Side-chain changes in a minibinder against adenosylcobinamide kinase

The target is adenosylcobinamide kinase from Eubacteriales: MILIIGGAYCGKENFAREYFSVHPVDCTPEEALNAPAILNLHEILWTILELGESTDAYIEQLIMQNPEAVILCDEIGMGVVPVDCLERLWREATGRACYELAKNAEKVIRVVCGIPVFLKD

The starting design is an 86-residue minibinder: GVIESAITKIIETIIDAPKKAKLAVRLYKDRIAENAKIEDPDERRYLNEKAFKRFITRIKFVPQKFIRVIRDTIENAIETIEEKNN

All structures and shifts in binding described here are computed predictions, not measurements.

The first mutant, Lys50→Leu in the binder's second helix, is computed to be strongly unfavorable. Lys50 has no steady contact with the target, yet with leucine there the binder cannot be placed reliably. The contacts do not explain this, though losing a positive charge near an acidic surface may contribute. The starting sequence remains the working design.

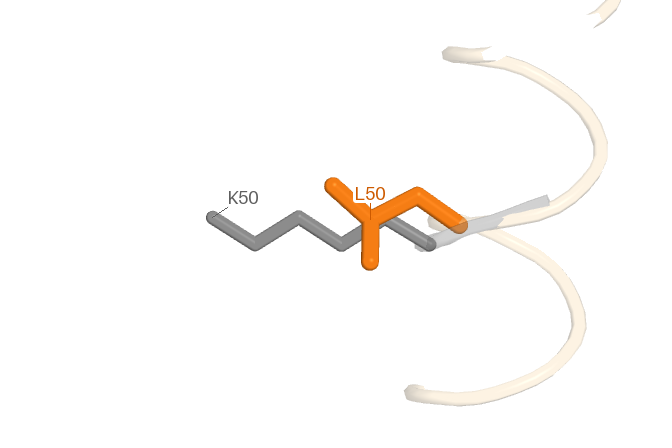
Lys50→Leu overlaid on the earlier pose, with the old side chain gray and the new one orange; target residues, blue in close-ups, are too distant to appear here. In every panel, a dashed line is a polar contact in that particular model; the text follows the consensus of the predictions, so the two can differ.

Arg68→His, farther along the same helix, is also computed to be very unfavorable. The arginine lies against the target's Glu30 and Leu33 and forms a salt bridge with Glu30, whereas the mutant has no well-defined binding mode. Histidine is shorter and mostly neutral, so it probably cannot replace that ion pair.

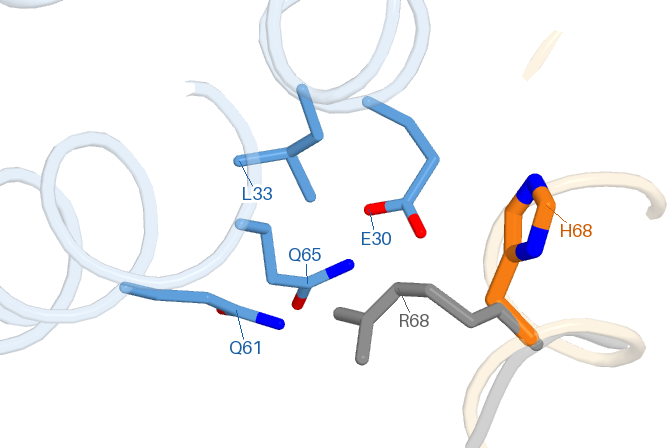
Arg68→His overlaid on the earlier pose, near target Glu30, Leu33 and Gln61.

For Arg54→Gln in the second helix, the computed effect is heavily unfavorable. Arg54 pairs with the target's Glu43 and Glu50, rests on Trp46 and hydrogen-bonds to Thr47. Glutamine can still donate hydrogen bonds but offers the glutamates no opposite charge, which may be why the modelled complex becomes uncertain.

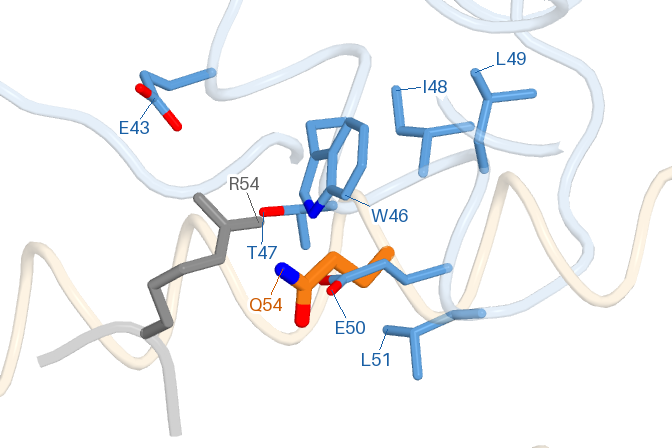
Arg54→Gln superimposed on the earlier pose, with target Glu43, Trp46, Thr47 and Glu50.

Thr57→Arg, about a turn beyond binder position 54, is computed to be strongly favorable. Threonine only leans on the target's Thr28. Arginine keeps that contact, extends along Glu43 and Thr47, and forms salt bridges with Asp26 and Glu43. The likely benefit is that a long polar side chain reaches a part of the target that threonine cannot.

Elsewhere, binder Arg58 settles against target Glu50, and binder Gln64 against target Thr28. There are losses too: binder Arg54 gives up its hydrogen bond to target Thr47, and binder Lys20 no longer bonds to the backbone of target Leu51 or lies against Glu53. The change is carried into the working design.

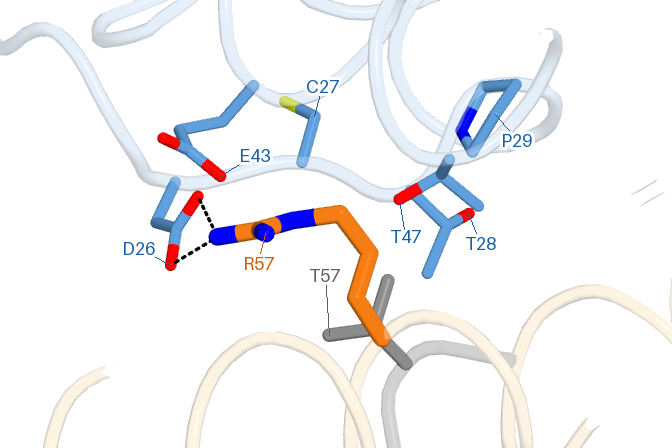
Thr57→Arg with target Asp26, Thr28, Glu43 and Thr47.

In the binder's first helix, Leu23→Met is computed to be unfavorable. Either side chain sits against the target's Leu51, so the more flexible methionine finds no new partner, while binder Lys20 loses its salt bridge to target Glu53. That indirect loss may account for the result, and leucine stays.

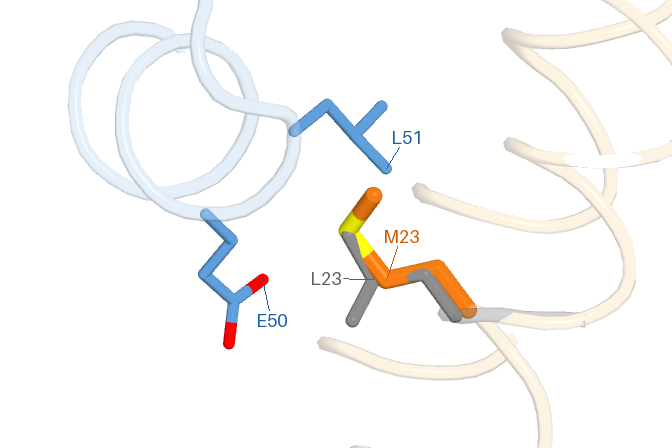
Leu23→Met beside target Glu50 and Leu51.

Arg68→Trp is computed to be unfavorable by a wide margin. In the working design, Arg68 touches the target's Glu30 and pairs with its charge. With tryptophan, no dependable arrangement of the two proteins emerges. As with histidine, an aromatic ring seems a poor substitute for a flexible cation beside this glutamate.

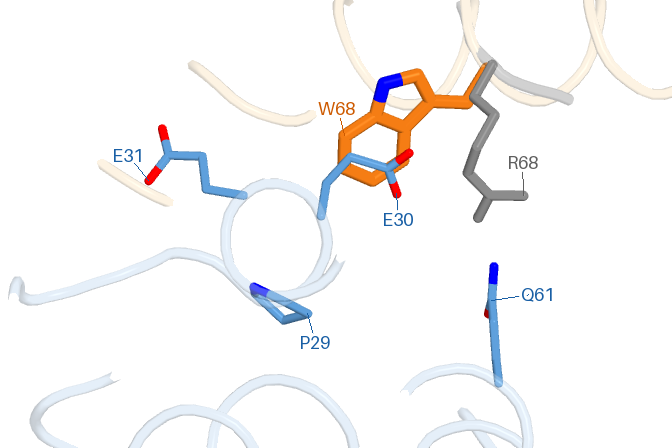
Arg68→Trp laid over the earlier pose, with target Pro29, Glu30, Glu31 and Gln61.

The computed outcome of Arg57→Asn is sharply unfavorable. It removes the side chain that bridges the target's Asp26 and Glu43 and covers Thr28 and Thr47, and the binder's placement becomes unclear. Asparagine is polar but, like the original threonine, may be too short to engage this patch well.

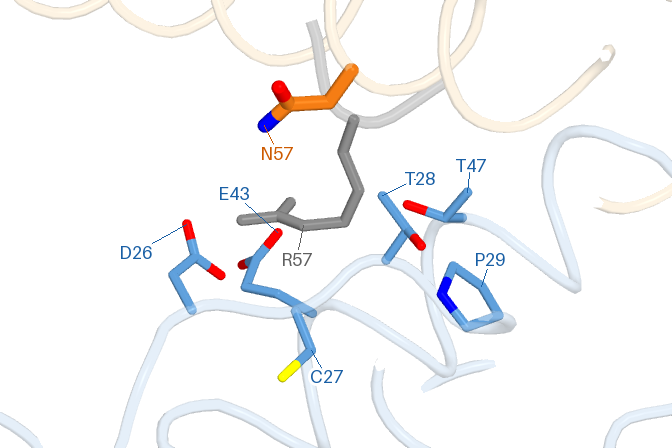
Arg57→Asn overlaid on the earlier pose, with target Asp26, Thr28, Glu43 and Thr47.

Lys65→Arg, in the second helix, is computed to be strongly unfavorable. The lysine forms a salt bridge with target Glu53. Arginine retains it and also lies against the target's Glu30 and Glu53, while binder Lys20 recovers its hydrogen bond to the target's Leu51 backbone and its close contact with Glu53. These contacts do not explain the outcome: a fuller-looking interface need not be predicted to bind better. Lysine is kept.

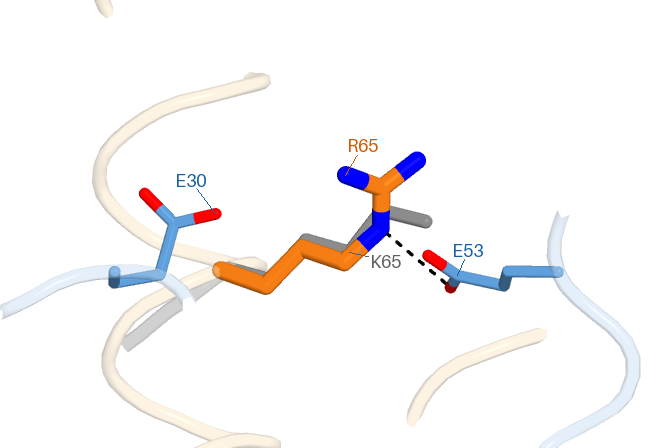
Lys65→Arg with target Glu30 and Glu53.

A large unfavorable effect is computed for Phe61→Ile. From the middle of the binder's contact stretch on the second helix, the phenyl ring spreads over the target's Thr28, Pro29, Glu30 and Leu51. The mutant yields no trustworthy complex. Isoleucine is hydrophobic too, so the breadth and flat shape of the ring probably matter.

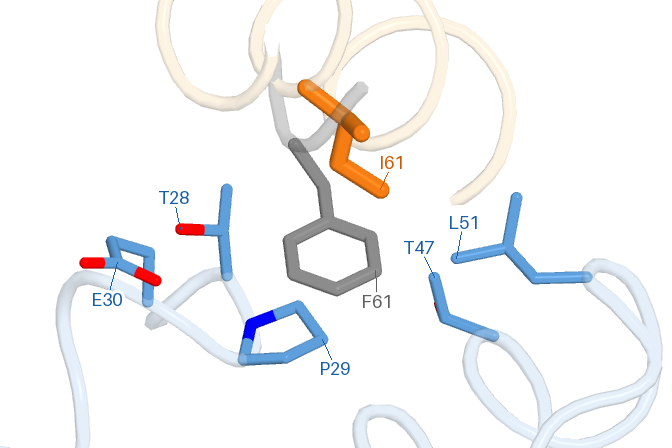
Phe61→Ile among target Thr28, Pro29, Glu30, Thr47 and Leu51.

Arg54→Phe is likewise computed to be very unfavorable. In the working design, Arg54 forms a salt bridge with target Glu43 and rests against Trp46. Phenylalanine could in principle stack on a tryptophan, but the prediction does not settle on a binding mode, suggesting that nonpolar contact cannot make up for the charge.

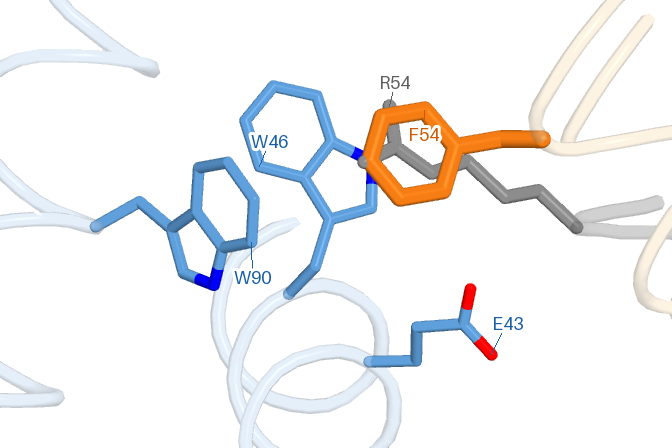
Arg54→Phe near target Glu43, Trp46 and Trp90.

With Lys50→His, the computed result is strongly unfavorable. Lys50 now just grazes the target's Glu43, and the mutant cannot be positioned with any certainty. So faint a contact explains little, but leucine and histidine both remove a full positive charge, which could point to longer-range attraction or to a role within the binder itself.

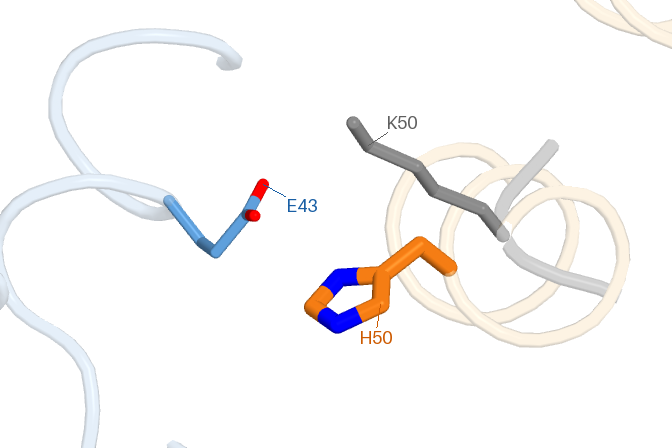
Lys50→His with target Glu43.

Arg54→His is computed to be highly unfavorable as well. Without the arginine's hold on the target's Glu43 and Trp46, the complex is again poorly defined. Glutamine, phenylalanine and histidine offer hydrogen bonding, a ring or both, and none suffices, so this site appears to need length and positive charge.

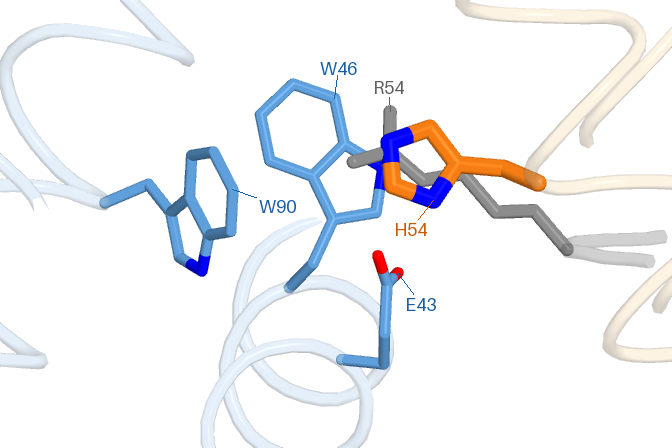
Arg54→His beside target Glu43, Trp46 and Trp90.

Arg58→Ala, in the second helix, is computed to be favorable. The arginine lies along target Glu50 and forms a salt bridge with it, whereas alanine only brushes Thr47, Glu50 and Leu51. The gains are elsewhere: binder Arg57 hydrogen-bonds to the backbone of target Cys27, binder Lys20 to the backbone of target Leu51, and binder Lys65 meets target Glu30.

One reading is that a small, helix-friendly residue lets its neighbors seat better, and that this outweighs a salt bridge, which often contributes little when exposed to water. The working design now carries Thr57→Arg/Arg58→Ala.

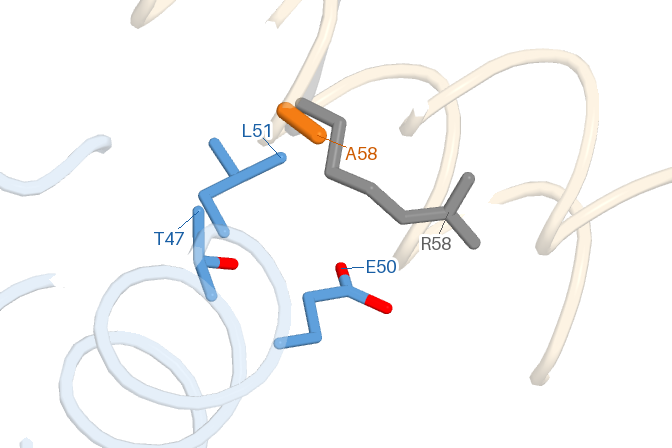
Arg58→Ala facing target Thr47, Glu50 and Leu51.

Against that design, Arg68→Leu is computed to be unfavorable. The salt bridge to target Glu30 disappears, and leucine makes only glancing contact with Glu30 and Gln61. Binder Phe61 also comes away from target Leu51, and binder Lys65 stops lying against target Glu30 and Glu53. Together with the histidine and tryptophan mutants, this suggests that Arg68 helps anchor this end of the interface.

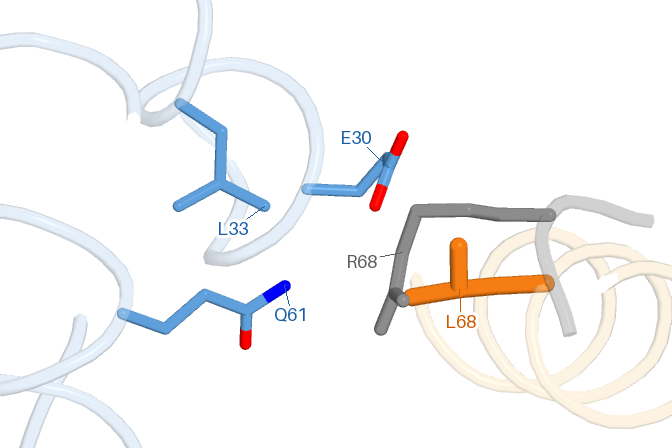
Arg68→Leu near target Glu30, Leu33 and Gln61.

The charge reversal Lys20→Glu, in the first helix, has an unfavorable computed effect. Lysine rests on the target's Leu51, hydrogen-bonds to its backbone and pairs with Glu53. Glutamate does none of this and puts a negative charge next to Glu53, the probable source of the penalty along with those losses. Binder Asp16 is no longer close to that glutamate, and binder Arg54 and Phe61 gain contact with target Glu43 and Ile48, respectively, but this evidently does not compensate.

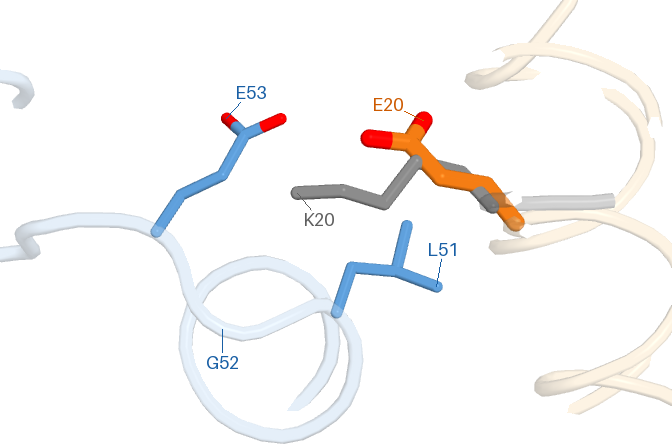
Lys20→Glu with target Leu51, Gly52 and Glu53.

Arg57→Gln is computed to be roughly neutral. Glutamine gives up the salt bridges to the target's Asp26 and Glu43 and the contact with Thr47, but still touches Thr28 and hydrogen-bonds to the Cys27 backbone. Binder Phe61 also picks up target Ile48. Reach and hydrogen bonding may therefore matter more than charge at position 57, although the shorter threonine and asparagine were only examined before Ala58 was introduced. The working design keeps arginine.

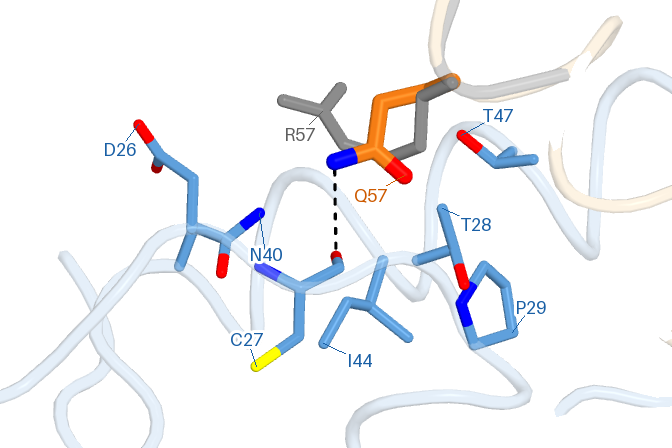
Arg57→Gln with target Asp26, Cys27, Thr28 and Thr47.

Phe61→Lys is computed to be strongly unfavorable. The ring here contacts the target's Pro29, Glu30, Thr47, Leu51 and Glu53, and with lysine no convincing bound arrangement is found. A cation might seem suited to the nearby glutamates, but this mutant and the isoleucine one both suggest that the site calls for a broad nonpolar face.

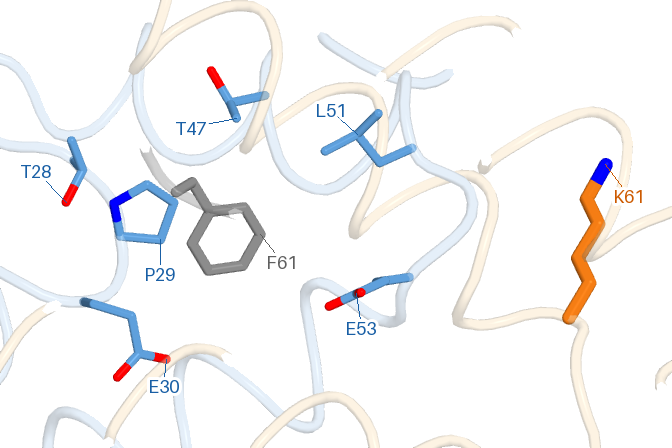
Phe61→Lys superimposed on the earlier pose, with target Pro29, Glu30, Thr47, Leu51 and Glu53.

The best design overall is Thr57→Arg/Arg58→Ala, which has a confidently modelled interface and is computed to be much more favorable than the start: GVIESAITKIIETIIDAPKKAKLAVRLYKDRIAENAKIEDPDERRYLNEKAFKRFIRAIKFVPQKFIRVIRDTIENAIETIEEKNN

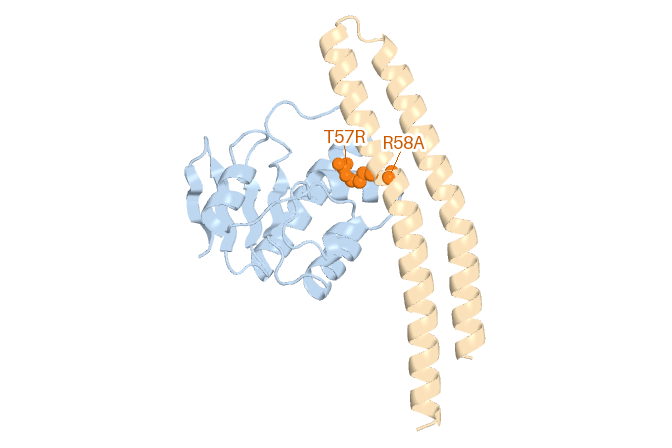
The final complex, with the target pale blue, the binder pale orange and the side chains from Thr57→Arg/Arg58→Ala as orange spheres.

For this acidic face of the target, the predictions favor a helix that surrounds an aromatic residue with long, mostly positive side chains. Binder Phe61 covers the target's Pro29, Thr47 and Leu51. On either side, binder Arg54 engages target Glu43 and Trp46, and binder Arg68 pairs with target Glu30. Binder position 57 does best with a long hydrogen-bond donor, arginine or glutamine, that reaches the target's Cys27 backbone, while position 58 does better with alanine than arginine.

Around that core, the predictions prefer lysine at binder positions 20 and 65, facing target Glu53, leucine at position 23 against target Leu51, and lysine at position 50 despite its scant contact. Binder Lys60 and Gln64 meet target Thr28 and Glu31, and binder Leu27 meets target Glu50, but their importance is untested. The predictions argue against removing the positive charge at binder positions 50, 54 or 68, replacing the ring at 61, using a short side chain at 57 or placing an acid at 20. Even conservative swaps, such as arginine at 65 or methionine at 23, are predicted to weaken binding.